# Mutational analysis of a minibinder against GrpE

A phenylalanine on a helix of Lactobacillales GrpE, the nucleotide exchange factor of the chaperone DnaK, marked the site studied here, a helical surface of aliphatic side chains interspersed with polar ones. A 64-residue minibinder was mutated against this site, and each variant was compared with the working design, the best obtained up to that point. All structures and binding outcomes were predicted by computation, and none was measured.

Target sequence: MSEEVLHEKVSYIVDKVEDIESLITRRLLEDKAKNSLIEELKQYLIYRQDLDKGEKFAPFMKQILQVIDRIESSEEKSDLLISIAEELLQILSMNGLQVIDNSGMIDPSMHEVVNTVAVTDEQSENNIVEVLQKGYLLNNRVLRPSKVIIAK

Starting binder sequence: SEEERELRRRIREIMEGLSPETRRQAEEMRRFVEAQGGPARRKPLRILLMLVFAMAAMERQRRS

Co-folded model of the target and the binder:
């Protein structure tokens, strides 16, 4: 496939994503009169989650997180992929998801050590040096721990 | 509604271009979204559209 045909296909896809983003944004603005219904739906979803389960909804959240993980691990992320990951995380945060704090020293209840590196003058022993995969809380319970490298 | 039908059509178009492994994951997510009842289904469909688009974009990067 020639470089010109590939460039046209990429340009077409970018235009389509921009159209979708514009549609979503415009629809949210036009739904101002329905803001109270959106708030009622959020309360209903919270209520259903309390009754049924994080069990049922958690697998869907985990699948969304897998997509976010792949975007974040990609070496060259387009601005659009970054924007999609940010919007997905915002939506998940509104539904009780929180990113585990990975600054400072390891907390074994929230972090999984997968490797170590030698302590340097600038690092304290057991400090988190690198985050290989972000961990998350759902409604203040660990959904999955962060995978980290620590100083030893 | 007409917007829901258009969202579903767009999602299906993107899913048809996915690899078999990625399409299975996207189909599992689609089935979950469709099983949820309620008056505001457009937001879950928009989330699914963003997901399948990101999957397709990343597959194109990996193949190039």
């Amino acid at each position: 496939m020639s470089e010109e045909v590939l460039h046209e296909k990429v340009s077409y896809i970018v235009d389509k994503v921009e159209d979708i983003e514009s549609l979503i944004t415009r629809r949210l603005l036009e739904d101002k009169a329905k803001n109270s219904l959106i708030e009622e739906l959020k309360q209903y979803l919270i209520y259903r989650q309390d009754l049924d389960k994080g069990e049922k909804f958690a697998p869907f959240m985990k699948q969304i997180l897998q997509v976010i993980d792949r975007i974040e691990s990609s070496e060259e992320k387009s601005d659009l992929l970054i924007s999609i990951a940010e919007e997905l995380l915002q939506i998940l945060s509104m539904n009780g998801l929180q990113v585990i704090d990975n600054s400072g020293m390891i907390d074994p209840s929230m972090h999984e050590v997968v490797n170590t590196v030698a302590v340097t003058d600038e690092q304290s022993e057991n400090n988190i040096v690198e985050v290989l995969q972000k961990g998350y809380l759902l409604n203040n319970r660990v959904l999955r721990p962060s995978k980290v490298i620590i100083a030893k | 509604s007409e917007e829901e039908r258009e969202l579903r059509r767009r999602i299906r178009e993107i899913m048809e271009g996915l690899s078999p492994e990625t399409r299975r994951q996207a189909e599992e997510m689609r089935r979950f979204v469709e099983a949820q009842g309620g008056p505001a289904r457009r937001k879950p469909l928009r989330i699914l559209l963003m997901l399948v688009f990101a999957m397709a974009a990343m597959e194109r990067q990996r193949r190039s």

In the starting model, the binder's second helix lay against target Phe60 and its neighbours, while its third helix covered an aliphatic surface that included target Val67, Ile84 and Leu88.

## 1. Methionine 29 to threonine and phenylalanine 32 to valine

In the binder's second helix, Met29 rested against target Phe60 and Gln63, and Phe32 against target Phe57 and Phe60. Replacing both weakened predicted binding, and the variant could not be placed reliably on the target. Threonine and valine, both short and β-branched, probably covered the aromatic patch less well, although their effects were not separated.

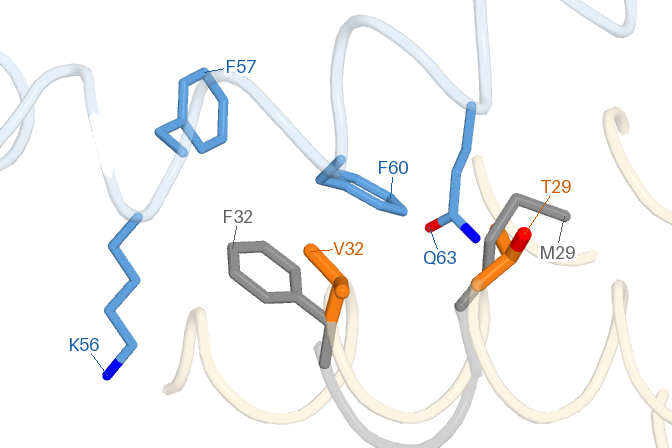
Binder methionine 29 to threonine and phenylalanine 32 to valine, overlaid on the earlier pose, with old side chains in gray, new ones in orange, and target Lys56, Phe57, Phe60 and Gln63 in blue. The close-ups each come from a single predicted structure, whose polar contacts are dashed; a bond that most other predictions lack is treated as absent in the text.

## 2. Phenylalanine 32 to proline

Binder Phe32, the partner of target Phe57 and Phe60, was next mutated alone. Predicted binding was weaker, with no dependable model of the complex. Proline lacks both an aromatic ring and a backbone amide hydrogen, so lost packing and a distorted helix were both plausible causes.

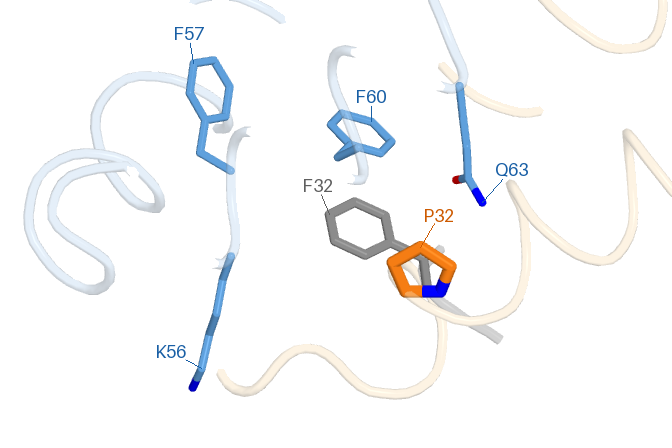
Binder phenylalanine 32 to proline, with target Lys56, Phe57, Phe60 and Gln63.

## 3. Glutamine 25 to methionine and glutamate 28 to leucine

On the binder's second helix, Gln25 formed hydrogen bonds with target Gln66 and Arg70, and Glu28 with target Gln63. The double mutant was predicted to bind far more weakly, and its position was uncertain. Neither new side chain could supply those bonds, which suggested that this part of the site needed at least one polar partner.

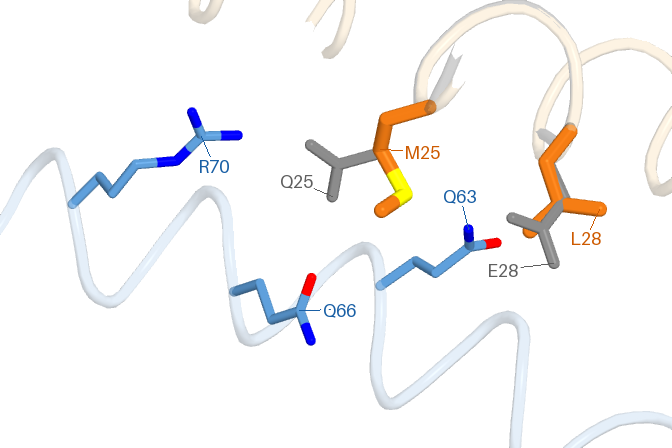
Binder glutamine 25 to methionine and glutamate 28 to leucine, superposed on the earlier pose beside target Gln63, Gln66 and Arg70.

## 4. Methionine 29 to tyrosine and arginine 46 to leucine

Binder Met29 touched target Phe60 and Gln63, whereas Arg46, in the binder's third helix, made no lasting contact. Predicted binding fell sharply, and no clear binding mode emerged. A rigid tyrosine ring may have been too bulky for the space methionine occupied, but an indirect effect of losing the arginine could not be excluded.

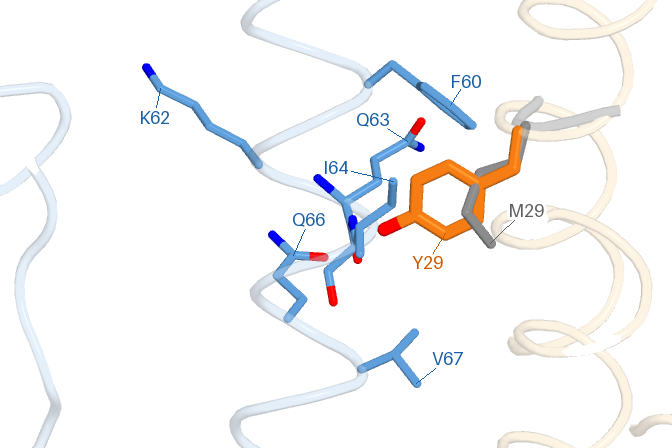
Binder methionine 29 to tyrosine, overlaid on the earlier pose near target Phe60, Gln63, Ile64 and Val67.

## 5. Arginine 42 to glycine and phenylalanine 53 to tryptophan

Both mutations fell in the binder's third helix, where Arg42 had no consistent partner and Phe53 leaned on target Leu80. The result was weaker predicted binding, without a trustworthy pose. Glycine may have loosened the helix, or the larger indole may have fitted poorly beside the leucine.

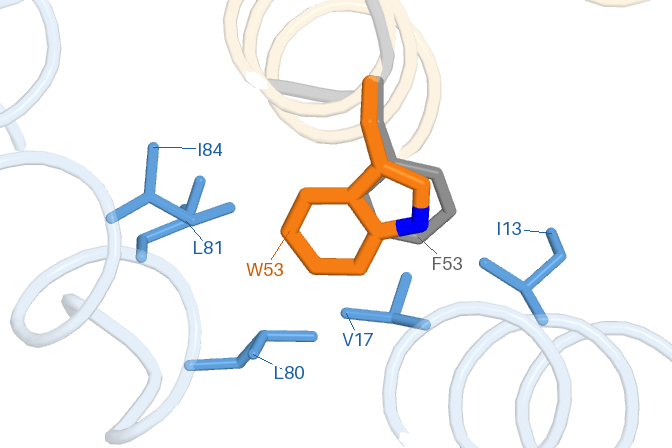
Binder phenylalanine 53 to tryptophan, placed on the earlier pose near target Leu80, Leu81 and Ile84.

## 6. Glutamine 25 to tyrosine and methionine 50 to asparagine

Binder Gln25 was hydrogen-bonded to target Gln66 and Arg70, and Met50, in the binder's third helix, lay against target Glu87 and Leu88. Predicted binding was much weaker, and the arrangement of the complex was unresolved. Tyrosine could have disrupted the hydrogen bonds, while asparagine offered a short polar group to a largely nonpolar surface. Either could have accounted for the loss.

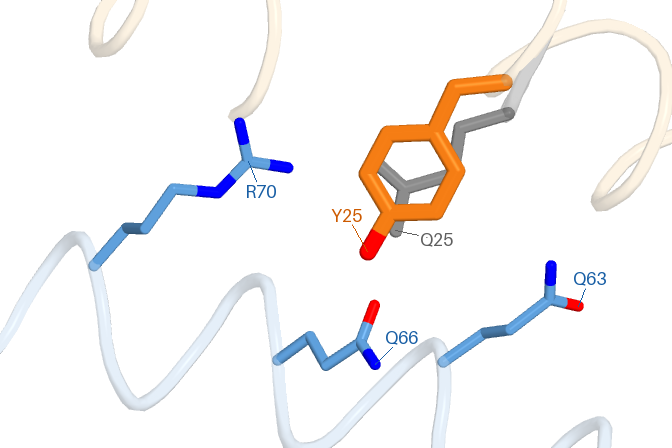
Binder glutamine 25 to tyrosine, superposed on the earlier pose with target Gln63, Gln66 and Arg70.

## 7. Methionine 58 to leucine

Near the end of the third helix, binder Met58 contacted target Arg70, Ile71 and Leu81. Leucine strengthened predicted binding, and this variant became the working design. The binder shifted on the target, with Leu58 against target Arg70 and Ile71. The residue gained no partner, so its contacts did not explain the improvement, though a less flexible nonpolar side chain may have cost less to hold in place.

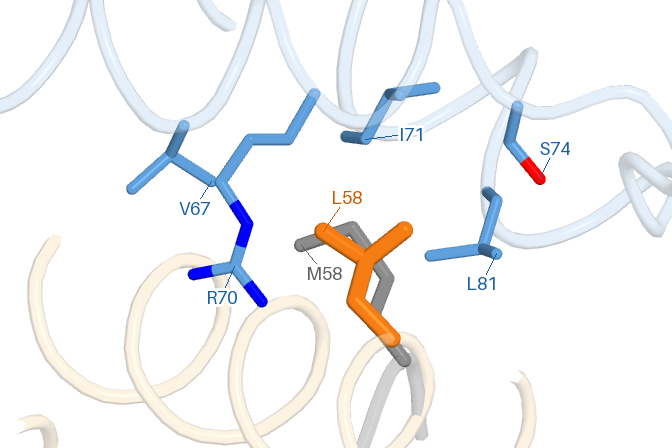
Binder methionine 58 to leucine, among target Val67, Arg70, Ile71, Ser74 and Leu81.

## 8. Glutamine 36 to lysine and leucine 51 to phenylalanine

Gln36, in a binder loop, only grazed target Lys56 and Phe57, while Leu51 of the binder's third helix sat among target Phe60, Ile64, Val67 and Leu88. Together the mutations made predicted binding far weaker and left no reliable pose. Phenylalanine may have overfilled this hydrophobic space, and the new lysine may have been repelled by target Lys56.

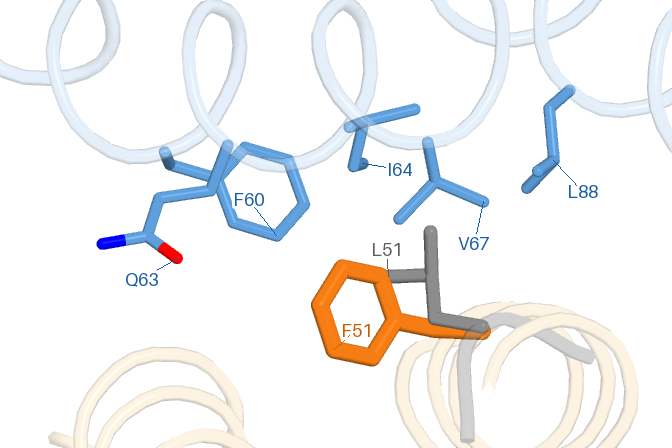
Binder leucine 51 to phenylalanine, with target Phe60, Ile64, Val67 and Leu88.

## 9. Proline 44 to alanine and methionine 50 to leucine

Binder Pro44, early in the third helix, had no persistent contact, and binder Met50 now touched only target Glu87. Predicted binding was stronger, and both mutations were carried forward. Leu50 reached target Ile84 and Leu88 as well as Glu87, whereas Ala44 still had no regular partner. Better hydrophobic packing, a more regular helix without proline, or both could have been responsible.

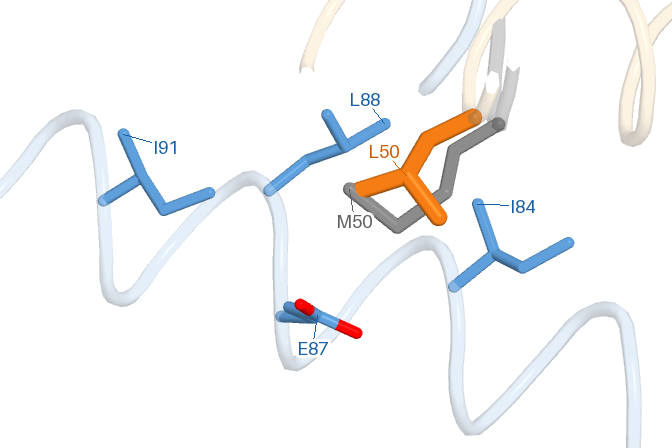
Binder methionine 50 to leucine, beside target Ile84, Glu87, Leu88 and Ile91.

## 10. Phenylalanine 32 to glutamate

In the working design, binder Phe32 still lay against target Phe57 and Phe60. With glutamate there, predicted binding was far weaker and the binder could not be confidently positioned. A carboxylate is costly to bury against nonpolar rings. Together with the valine and proline variants, this pointed to a need for a large hydrophobic side chain here.

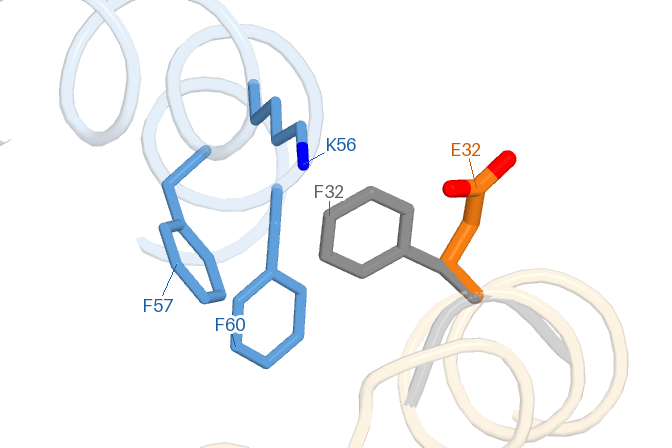
Binder phenylalanine 32 to glutamate, overlaid on the earlier pose with target Lys56, Phe57 and Phe60.

## 11. Phenylalanine 53 to isoleucine and alanine 57 to glutamate

A turn apart on the binder's third helix, Phe53 now only brushed target Ile84, and Ala57 touched target Leu81. This pair gave stronger predicted binding and entered the working design. Ile53 settled against target Leu80 and Ile84, and Glu57 against target Leu80 and Leu81. Isoleucine may have fitted this aliphatic surface better than an aromatic ring, and glutamate may have packed through its methylene groups while leaving its charge exposed. Neither mutation was tested alone.

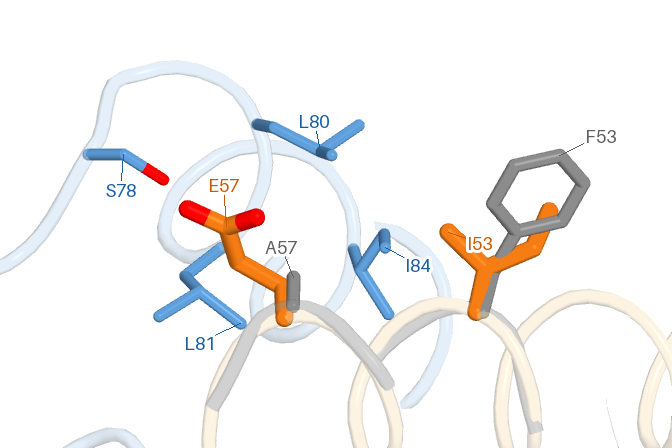
Binder phenylalanine 53 to isoleucine and alanine 57 to glutamate, with target Ser78, Leu80, Leu81 and Ile84.

## 12. Methionine 29 to leucine

Binder Met29, still against target Phe60 and Gln63, was exchanged for a nonpolar residue of similar size. Predicted binding weakened. Leu29 kept the same partners, so the contacts offered no explanation. Methionine's flexible, unbranched chain may have fitted more closely, which would also agree with the threonine and tyrosine variants.

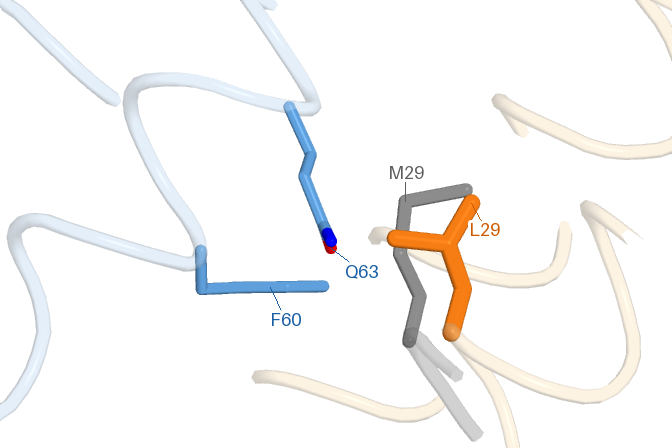
Binder methionine 29 to leucine, next to target Phe60 and Gln63.

## 13. Leucine 50 to asparagine and glutamine 61 to histidine

Binder Leu50 contacted target Ile84, Glu87 and Leu88, and Gln61, near the binder's C terminus, hydrogen-bonded to target Ser74 and the backbone of Glu76. The variant was predicted to bind more weakly. Asn50 formed a hydrogen bond to target Glu87 but gave up the packing, and His61 made only glancing contact with target Glu76, Ser78 and Leu81. The new bond apparently did not repay the combined losses.

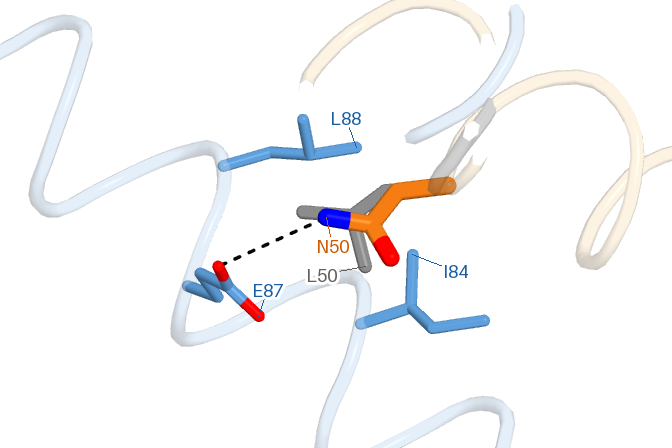
Binder leucine 50 to asparagine, with target Ile84, Glu87 and Leu88.

## 14. Alanine 54 to tryptophan

The methyl group of binder Ala54, in the third helix, sat against target Ile84. Tryptophan caused a large drop in predicted binding, and no credible complex was obtained. The helices probably approached too closely here to admit an indole ring.

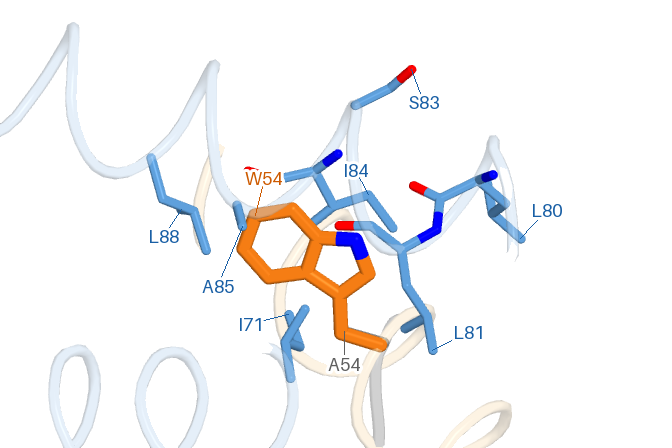
Binder alanine 54 to tryptophan, placed on the earlier pose among target Ile71, Leu80, Leu81, Ile84 and Leu88.

## 15. Leucine 50 to valine and leucine 58 to threonine

Binder Leu50 covered target Ile84, Glu87 and Leu88, while binder Leu58 at this stage met target Arg70, Ile71 and Leu81. Much weaker predicted binding followed their replacement. Val50 retained only target Ile84, and Thr58 only target Arg70, to which it also hydrogen-bonded. The binder moved, its Ile47 losing target Phe60 and Ile64, its Leu51 losing Phe60, and its Arg62 approaching the like charge of target Arg70. The shorter, β-branched side chains thus seemed to unsettle packing well beyond their own positions.

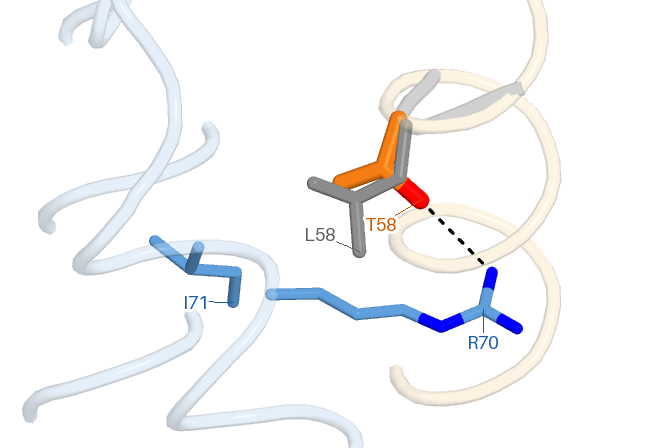
Binder leucine 58 to threonine, with the old binder overlaid on the new pose beside target Arg70 and Ile71.

## 16. Leucine 50 to proline and leucine 51 to alanine

Of these adjacent binder leucines, Leu50 touched target Ile84, Glu87 and Leu88, and Leu51 touched target Phe60, Ile64 and Val67. Predicted binding was essentially unchanged, and the mutations were not retained. Pro50 kept only target Leu88, Ala51 skimmed target Ile64, Val67 and Leu88, and binder Ile53 lost target Leu80. However, binder Lys43 gained a hydrogen bond to target Asn95, and binder Ala44 and Ala54 reached target Phe60 and Ile71, respectively. These gains may have offset the lost packing and the usual cost of proline in a helix.

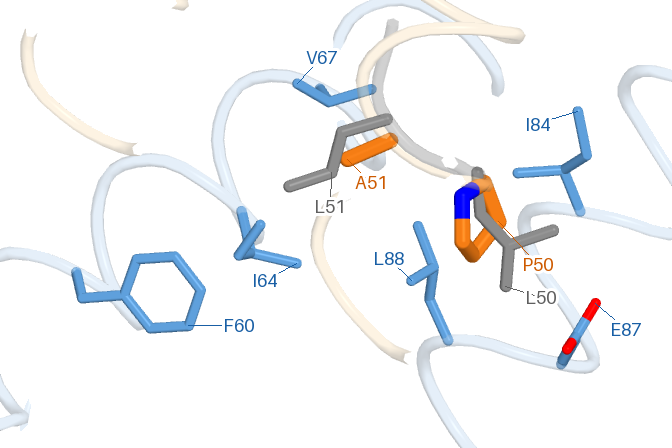
Binder leucine 50 to proline and leucine 51 to alanine, with target Phe60, Ile64, Val67, Ile84, Glu87 and Leu88.

## Final design and target preferences

Variant 11 was the best overall, combining its own mutations with those of variants 7 and 9. Its interface was modelled with confidence, and its predicted binding was far stronger than that of the starting design.

Final binder sequence: SEEERELRRRIREIMEGLSPETRRQAEEMRRFVEAQGGPARRKALRILLLLVIAMAELERQRRS

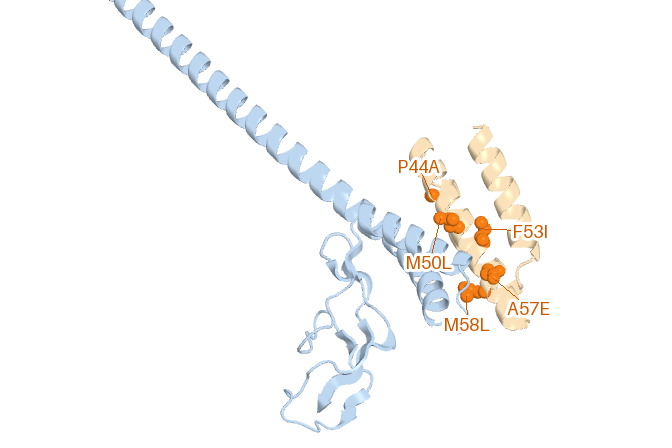
The final complex, with the target in pale blue, the binder in pale orange and side chains that differ from the start as orange spheres.

On the binder's second helix, the predictions favored phenylalanine at 32 and methionine at 29, which joined Val33 around target Phe60. They also favored keeping hydrogen-bonding glutamines at binder positions 25 and 61, facing target Arg70 and the Ser74 loop, although neither was mutated alone.

Along the third helix, the predictions favored mostly aliphatic side chains: leucine at 50, 51 and 58, isoleucine at 53 and a small alanine at 54, accompanied by Ala44, Glu57 and the untested Ile47. Only the benefit of Leu58 was isolated, and the leucines at 50 and 51 could be replaced together when other contacts formed. Charge or proline at 32, leucine at 29 and bulk at 54 were disfavored. Less certainly, because the evidence came from paired mutations, so were aromatic rings at 29 and 51, tryptophan at 53, and short polar side chains at 50 and 58.